Target, a DUF3194 domain-containing protein from Methanobacteriales: MKNKLKNLTQEDLNQISDFISSSAQNFISQKVSQKEINDLDIKVELSYDEKLEVDITIDLSLDDLSSASPDIVDEAIEHSFEVLEPFLDLNFRT

Starting binder, a nanobody (VHH) of 120 residues: QVQLQESGGGLVQPGGSLRLSCAASGSVSGIYAMGWYRQDPGKGRELVALIDSQGNAEYAGSVKGRFTISRDNAKNTVYLEMSSLKPEDTAVYYCNARAYRLFDVRAQFWGQGTQVTVSS

In silico complex, binder last:
């Protein structure tokens, strides 16, 4: 059984947001070379009211010759949630 | 991953009807609500309708009585039946799914959007 999240400050939310954005970017970079990426925009919106609400939006534009999977964006979002769990457990629970 | 596949948008005359569908696939366990938002150019997204796994629905005041949301839990699919459509209903409609990822972390997932145009 996990302890509850502590009362998160705005600084905590910024740290969590940066962690999520970096995790998604790293996942994509491991799967797709920089040459293939025309544009990558990762937006993370967080709010906290007893529960942490997480909204991750990724706009990825790939070069026409890229063979990368069309599922990469959804996979990056899922990966970000997978690594978020231990990050919260270590740093942000009471 | 949660993927949302939208369909059913298009061009319709004022007073007409349209049915939107959105199917969720991938990591669908933990989805506790699905619904629709819409967005006018240059404005933020606004809630249109939301339905939970038990069939309880909420509607924006501007669509209440004209739109009906329903859900097929077996297919993880939500439907928006739109009737008495007005030019002000013209927008991009986004499917939204809300899921628990932890007991105290909730996530939102979005579709790519489908255009609904009500011609005057």
């Amino acid at each position: 059984m996990k302890n509850k999240l502590k009362n998160l400050t705005q600084e905590d939310l910024n740290q969590i947001s940066d962690f999520i954005s970096s995790s998604a970017q790293n996942f994509i970079s491991q799967k797709v070379s920089q040459k293939e990426i025309n544009d990558l925009d990762i937006k993370v919106e967080l709010s906290y009211d007893e529960k942490l609400e997480v909204d991750i939006t990724i706009d990825l534009s790939l070069d026409d010759l890229s063979s990368a999977s069309p599922d990469i964006v959804d996979e990056a979002i899922e990966h970000s949630f997978e690594v978020l769990e231990p990050f919260l457990d270590l740093n942000f629970r009471t | 991953q949660v993927q949302l596949q939208e369909s059913g948008g298009g061009l319709v005359q004022p007073g007409g009807s349209l049915r939107l569908s959105c199917a969720a696939s991938g990591s669908v366990s933990g989805i506790y609500a699905m619904g629709w938002y819409r967005q006018d150019p240059g404005k933020g997204r606004e809630l249109v309708a939301l339905i939970d796994s038990q069939g309880n629905a909420e509607y924006a005041g501007s669509v209440k009585g004209r739109f009906t949301i329903s859900r097929d839990n077996a297919k993880n699919t939500v439907y928006l039946e739109m009737s008495s459509l007005k030019p002000e209903d013209t927008a991009v409609y986004y499917c939204n799914a809300r899921a628990y990822r932890l007991f105290d972390v909730r996530a939102q997932f979005w579709g790519q959007g489908t255009q609904v145009t009500v011609s005057s």

The site combines a target strand, Leu52 to Thr57, with a helical face bearing Glu78, Phe81, Glu85 and Leu88, and loop residues including Lys2 to Leu5, Lys51 and Arg93. The binder's CDR3 loop runs along the strand, where its Asp104, Arg106 and Gln108 form backbone hydrogen bonds with target Leu52 and Val54. Numbering is sequential along each chain and follows no antibody scheme.

Every structure here, and every gain, loss or lack of change, is a computational estimate rather than a measurement. Each trial makes one substitution in the parent sequence, meaning the best design so far.

## Trial 1: L102S

What happens when L102S exchanges a CDR3 leucine for a small, polar serine?

Prediction: The substitution is favored by the calculation. Binder Leu102 rests against target Glu85, whereas Ser102 hydrogen-bonds to it, and a hydroxyl probably suits that carboxylate better than a hydrocarbon does. Elsewhere, binder Gln108 gains a hydrogen bond to target Glu53, while binder Val105 and Arg106 lose packing against target Leu52 and Glu53, respectively. L102S enters the parent sequence.

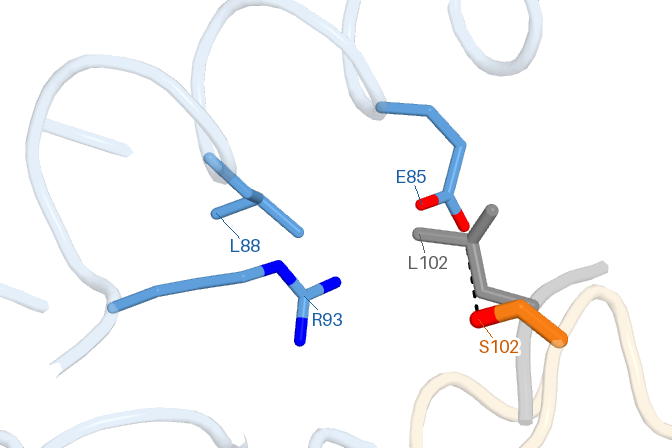
L102S beside target Glu85, Leu88 and Arg93, with the old side chain gray, the new one orange and target residues blue. Dashes in these pictures mark polar contacts in a single prediction; the discussion ignores those that don't recur across predictions.

## Trial 2: F109R

How does F109R, a positive charge in place of a ring late in CDR3, fare?

Prediction: The variant is predicted to bind about as well as the parent sequence, which stays. Binder Phe109 only grazes target Phe81, while Arg109 lies against target Ile77 and forms a salt bridge with Glu78. The new contacts bring no evident net gain.

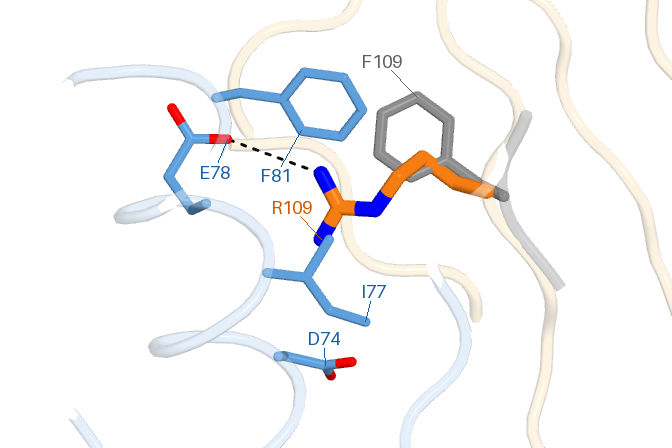
F109R with target Asp74, Ile77, Glu78 and Phe81.

## Trial 3: R101K

Does it matter if R101K swaps one basic CDR3 residue for another?

Prediction: The swap is computed to be neutral and is not kept. Binder Lys101 retains arginine's contact with target Phe81 but loses its salt bridge to Glu78, and binder Gln108 loses its bond to target Glu53. The salt bridge appears dispensable.

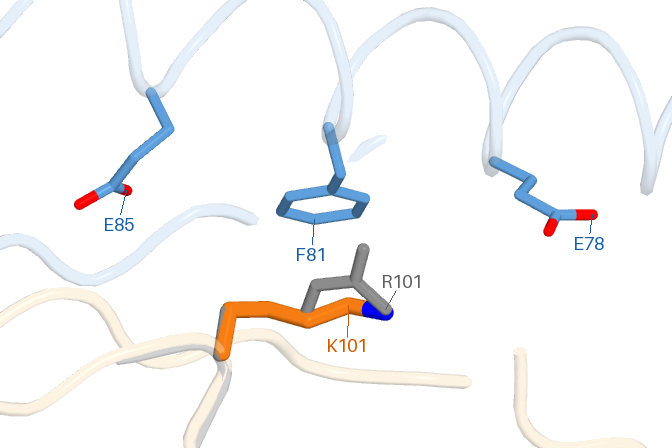
R101K near target Glu78, Phe81 and Glu85.

## Trial 4: R106I

What if R106I puts a branched hydrophobic residue in the middle of CDR3?

Prediction: It performs on a par with the parent sequence in silico, so arginine remains. Binder Ile106 keeps the backbone bonds to target Leu52 and Val54 and the contact with Lys51. It touches target Glu53 without arginine's salt bridge, suggesting that packing can stand in for charge here.

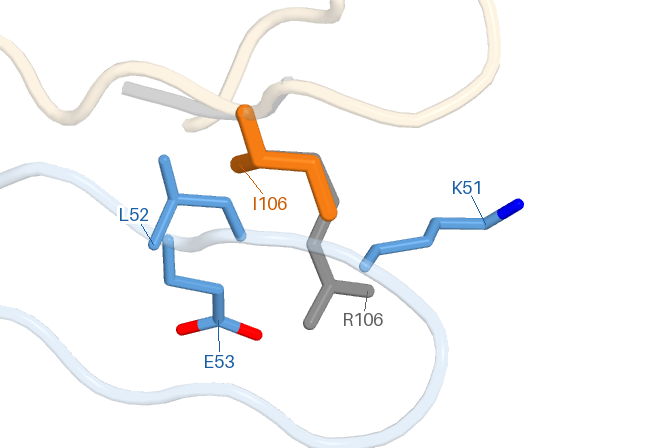
R106I alongside target Lys51, Leu52 and Glu53.

## Trial 5: D104I

What follows when D104I turns an acidic CDR3 residue hydrophobic?

Prediction: The variant is predicted to bind far worse and is dropped. Binder Asp104 hydrogen-bonds to the backbone of target Leu5 and forms a salt bridge with Arg93. Ile104 touches both, along with target Asn3, but can make neither polar interaction, which probably contributes to the loss. Binder Tyr100 also leaves target Lys51, although binder Val105 gains contact with target Phe81.

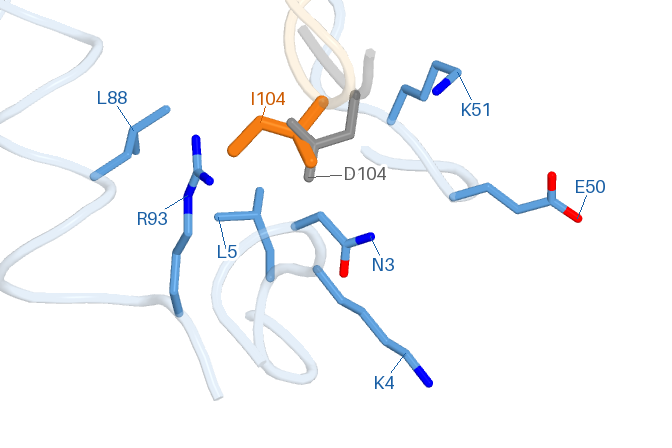
D104I among target residues including Asn3, Leu5 and Arg93.

## Trial 6: D104E

And D104E, which keeps the charge while adding a methylene group?

Prediction: It underperforms in silico, and aspartate stays. Binder Glu104 reproduces the contacts with target Leu5, Leu52 and Arg93, but binder Tyr100 loses its contact with target Lys51. Accommodating the longer side chain may disturb the rest of the loop.

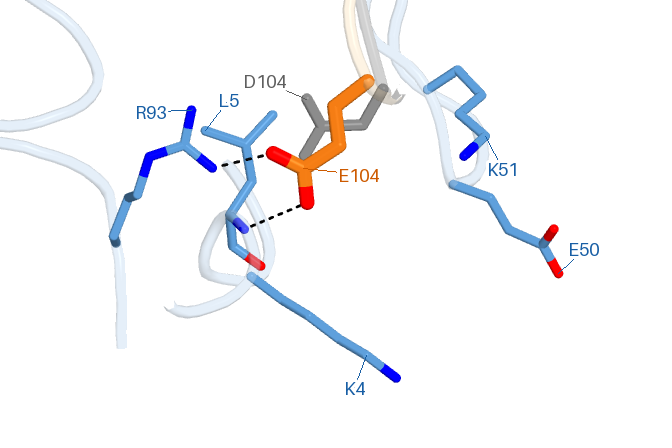
D104E with target Lys4, Leu5, Glu50, Lys51 and Arg93.

## Trial 7: F109M

What does F109M, a flexible methionine for a rigid ring, do?

Prediction: The calculation has no clear preference, and the parent sequence stands. Binder Met109 has no lasting target contact, and the bond from binder Gln108 to target Glu53 disappears. Since phenylalanine only brushes target Phe81, there is probably little to lose.

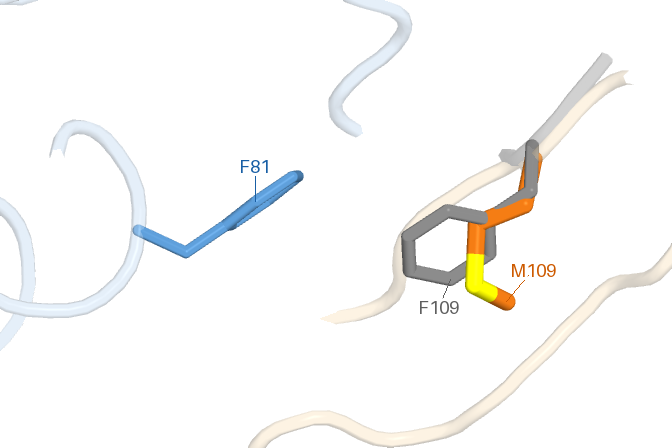
F109M and target Phe81.

## Trial 8: Y100K

How does the design respond to Y100K, lysine for tyrosine early in CDR3?

Prediction: The substitution is strongly disfavored by the calculation and is discarded. Binder Tyr100 lies against target Lys51, whereas Lys100 finds no stable partner on the target. An aromatic ring offers a good surface for a lysine side chain, while a second positive charge may repel it.

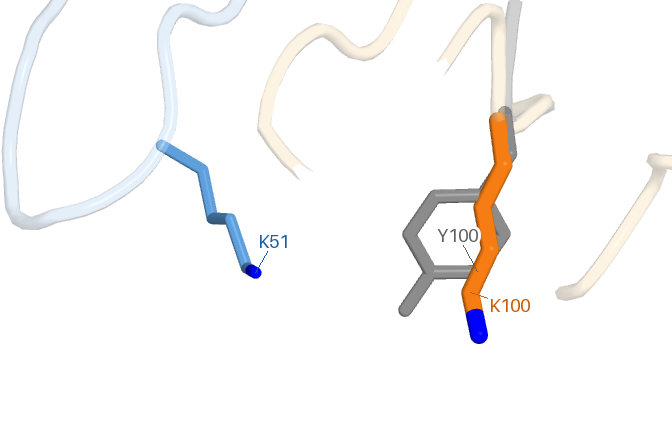
Y100K and target Lys51.

## Trial 9: R101N

What comes of R101N, which replaces a long charged side chain with a short amide?

Prediction: It is computed to be highly unfavorable and is not kept. Binder Arg101 reaches target Glu78 and Phe81, but the variant cannot be placed reliably, so its contacts are unknown. Given that lysine is tolerated, asparagine may be too short and polar to cover the target's Phe81 ring.

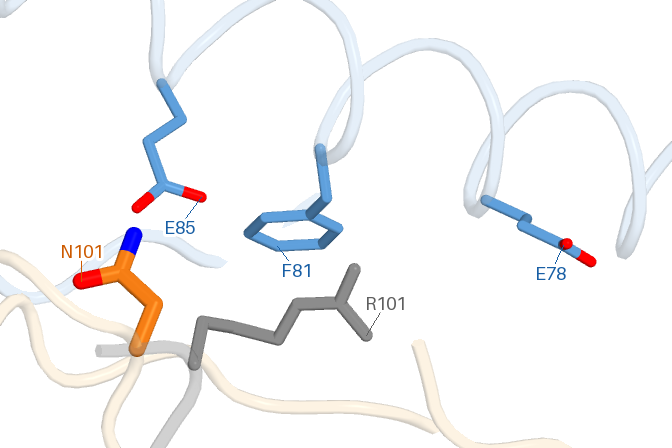
R101N with target Glu78, Phe81 and Glu85.

## Trial 10: A107N

What happens when A107N makes a small CDR3 residue larger and polar?

Prediction: The variant underperforms by a wide margin in silico, so alanine remains. Binder Asn107 still touches target Phe81, as Ala107 does, but the binder shifts on the target and its Gln108 loses the bond to target Glu53. The space beside the ring seems poorly suited to a bulkier amide.

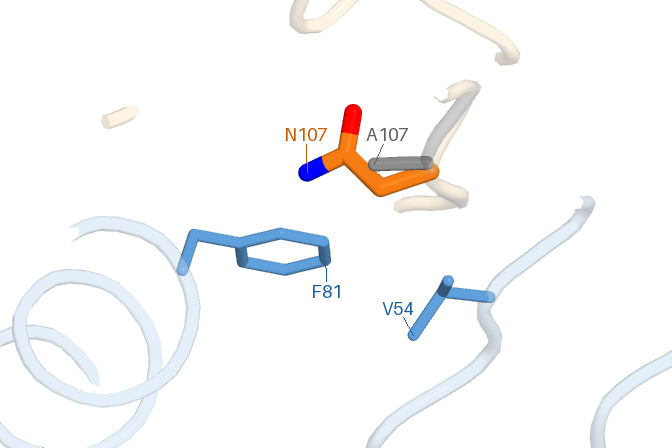
A107N near target Val54 and Phe81.

## Trial 11: R106Y

How does an aromatic ring, introduced by R106Y, compare with arginine?

Prediction: The variant is predicted to bind worse and is set aside. Binder Tyr106 preserves the backbone pairing and trades the salt bridge to target Glu53 for packing. Isoleucine makes that trade without penalty, so a likelier cause is the ring's shape or the accompanying separation of binder Tyr100 from target Lys51.

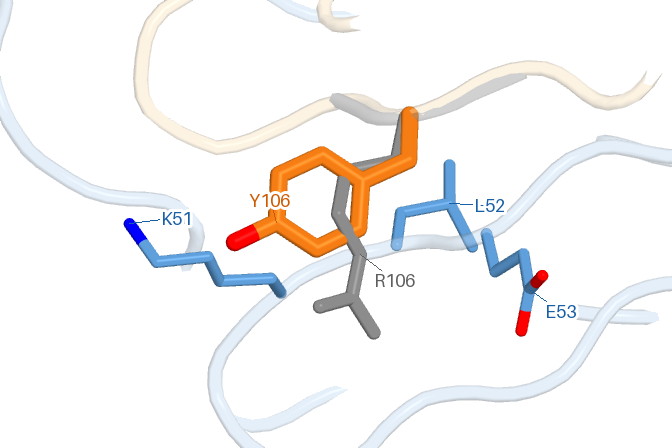
R106Y alongside target Lys51, Leu52 and Glu53.

## Trial 12: Y100R

What if Y100R replaces the tyrosine with arginine and its flat guanidinium group?

Prediction: The substitution is computed to be very unfavorable, and tyrosine stays. No trustworthy model of the complex emerges to show what replaces the contact of binder Tyr100 with target Lys51. As with Y100K, losing the ring and adding positive charge near a lysine are both plausible causes.

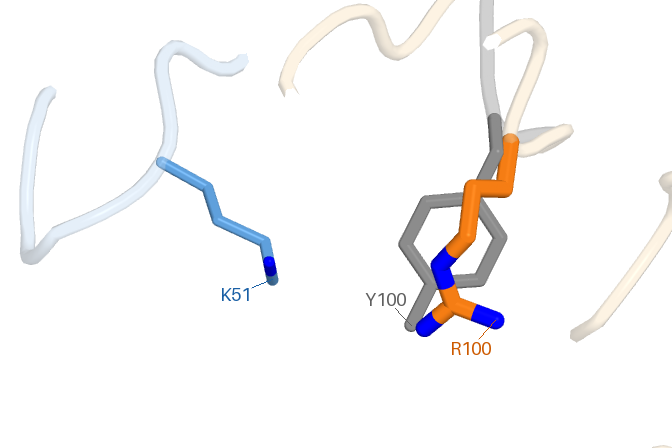
Y100R laid onto the parent sequence's pose, with target Lys51.

## Trial 13: V105E

What is the effect of V105E, an acid in place of a CDR3 valine?

Prediction: It is heavily disfavored by the calculation and is dropped. Binder Val105 makes only light contact with target Leu52, Val54, Glu85, Leu88 and Arg93, and the variant's placement is uncertain. A carboxylate would probably sit poorly in these largely hydrophobic surroundings, especially near target Glu85.

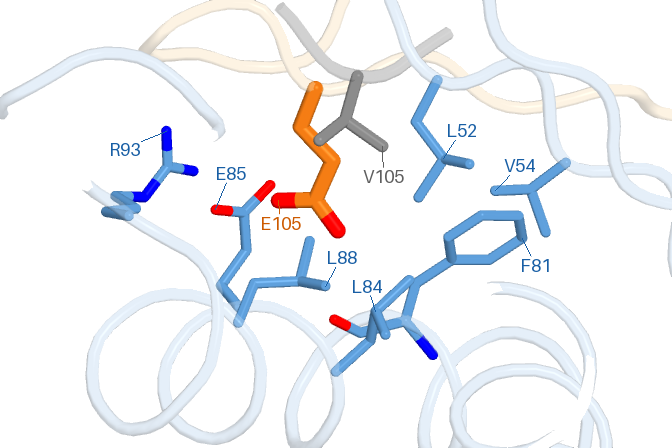
V105E laid onto the parent sequence's pose, among target Leu52, Val54, Phe81, Leu84, Glu85, Leu88 and Arg93.

## Trial 14: R106H

How does R106H, with histidine's compact ring, fare?

Prediction: It underperforms in silico and is not adopted. Binder His106 keeps the backbone bonds and touches target Lys51 and Glu53 without the salt bridge. Binder Tyr100 loses its contact with target Lys51, and binder Gln108 its bond to target Glu53. Together with R106Y, this suggests that rings here unsettle neighboring contacts.

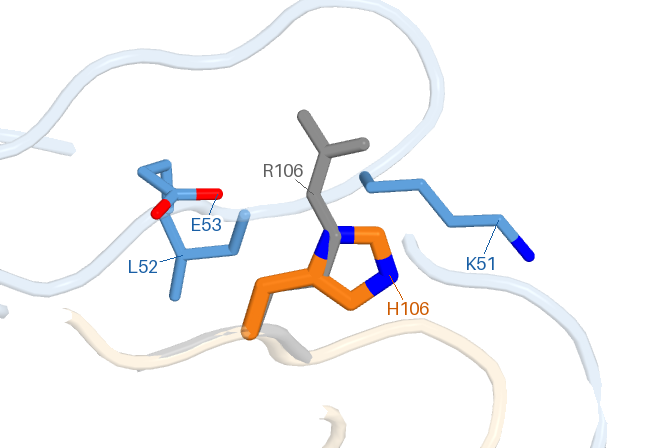
R106H alongside target Lys51, Leu52 and Glu53.

## Trial 15: Q108H

What does histidine do farther along CDR3, in Q108H?

Prediction: The variant is predicted to bind better. Like glutamine, binder His108 hydrogen-bonds to target Glu53, pairs with the Val54 backbone and rests against Asp55. The contacts therefore do not explain the gain, though a more rigid imidazole may suit these acidic neighbors. Q108H joins L102S in the parent sequence.

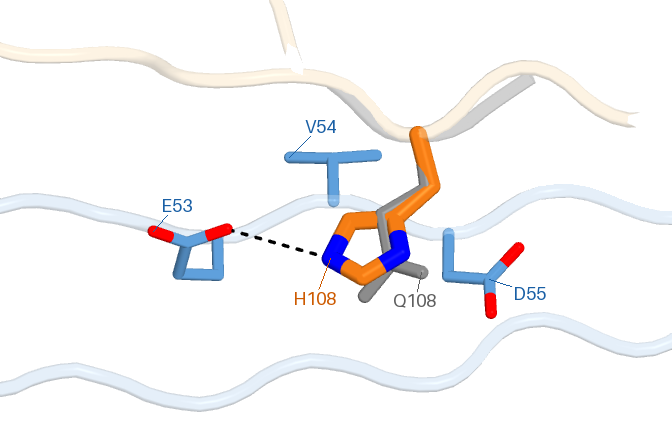
Q108H with target Glu53, Val54 and Asp55.

## Trial 16: R101L

What results when R101L exchanges arginine for nonpolar leucine?

Prediction: The variant outperforms the parent sequence in silico. Binder Leu101 gives up the salt bridge to target Glu78 but stays against Phe81, which binder Phe109 now also engages. With lysine neutral and asparagine far worse in the earlier predictions, nonpolar coverage of this ring seems to matter more than charge. R101L is carried forward with L102S/Q108H.

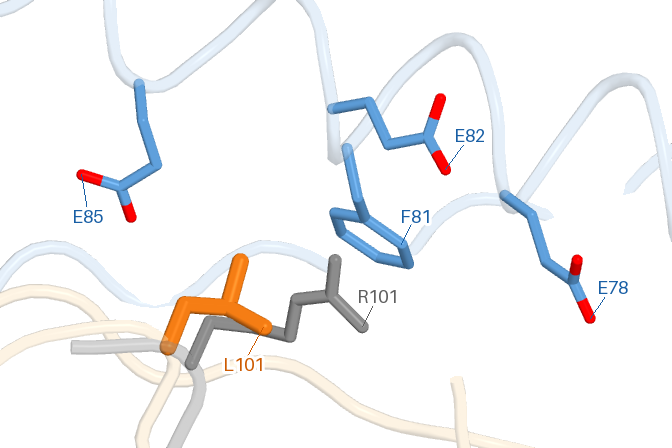
R101L near target Glu78, Phe81, Glu82 and Glu85.

## Trial 17: R106Q

What if R106Q removes the charge but leaves a flexible, polar side chain?

Prediction: The effect is computed to be roughly neutral, and arginine is retained. Binder Gln106 maintains the backbone pairing and the contact with target Lys51, and leans on Glu53. As with isoleucine, the salt bridge appears optional.

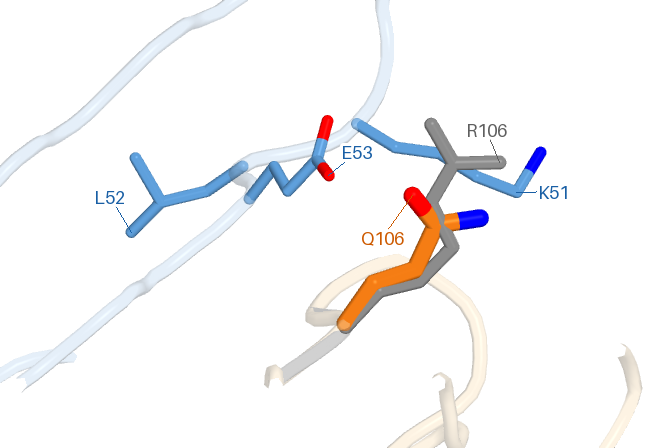
R106Q alongside target Lys51, Leu52 and Glu53.

## Trial 18: D104Y

How does D104Y, a large aromatic residue for a short acid, change things?

Prediction: It is disfavored by the calculation and is not kept. Binder Tyr104 lies against target Lys4 and Leu5 and still pairs with Leu52, but lacks aspartate's bond to the Leu5 backbone and salt bridge to Arg93. Binder Phe103 also loses contact with target Lys4. The new packing apparently cannot compensate.

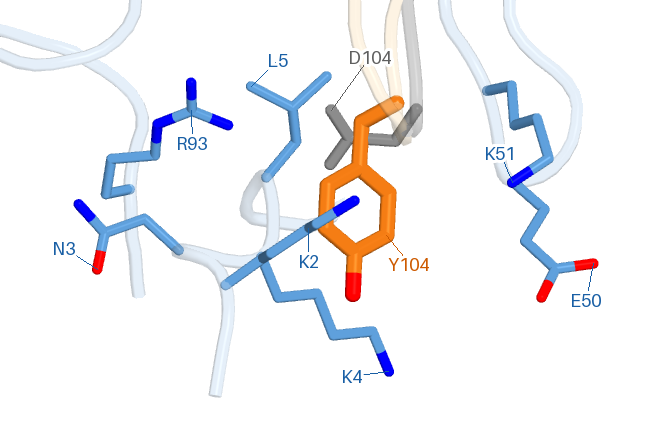
D104Y among target residues including Lys4, Leu5 and Arg93.

## Trial 19: Y32W

What happens when Y32W enlarges an aromatic residue in CDR1?

Prediction: Predicted binding is essentially unchanged, and the parent sequence stands. Binder Tyr32 only skims target Glu53, and Trp32 makes no persistent target contact, so the position seems peripheral.

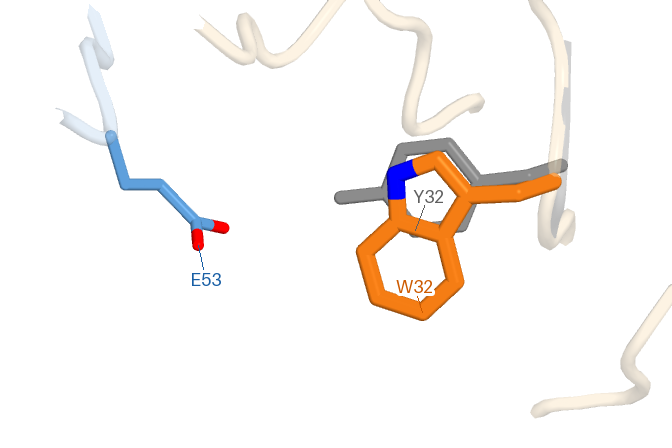
Y32W and target Glu53.

## The resulting design

The best design carries R101L/L102S/Q108H. It is predicted to bind far better than the starting nanobody, with a confidently modelled interface.

Final sequence: QVQLQESGGGLVQPGGSLRLSCAASGSVSGIYAMGWYRQDPGKGRELVALIDSQGNAEYAGSVKGRFTISRDNAKNTVYLEMSSLKPEDTAVYYCNARAYLSFDVRAHFWGQGTQVTVSS

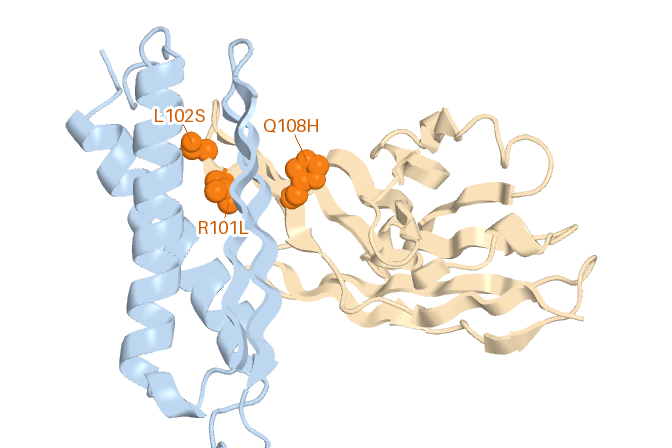
The final complex, with the target pale blue, the binder pale orange and the side chains that differ from the start as orange spheres.

## What this target wants

The predictions favor a CDR3 that pairs its backbone with target Leu52 and Val54 while covering the hydrophobic part of the helical face. Binder Leu101, Ala107 and Phe109 gather around target Phe81, and binder Val105 meets target Leu88. Among the residues tried, leucine is preferred at binder position 101, valine at 105 and small alanine at 107.

Around this core, the calculations favor a small hydrogen-bond donor at binder position 102 for target Glu85, aspartate at 104 for target Leu5 and Arg93, histidine at 108 beside target Glu53 and Asp55, and tyrosine at 100 against target Lys51. Salt bridges to target Glu53 and Glu78 appear optional. Binder position 106 accepts arginine, isoleucine or glutamine, and 109 tolerates arginine or methionine, at least before R101L is introduced.

In the binder, the predictions argue against positive charge at 100, asparagine at 101 or 107, an acid at 105, aromatic rings at 106, and replacing Asp104, even with glutamate.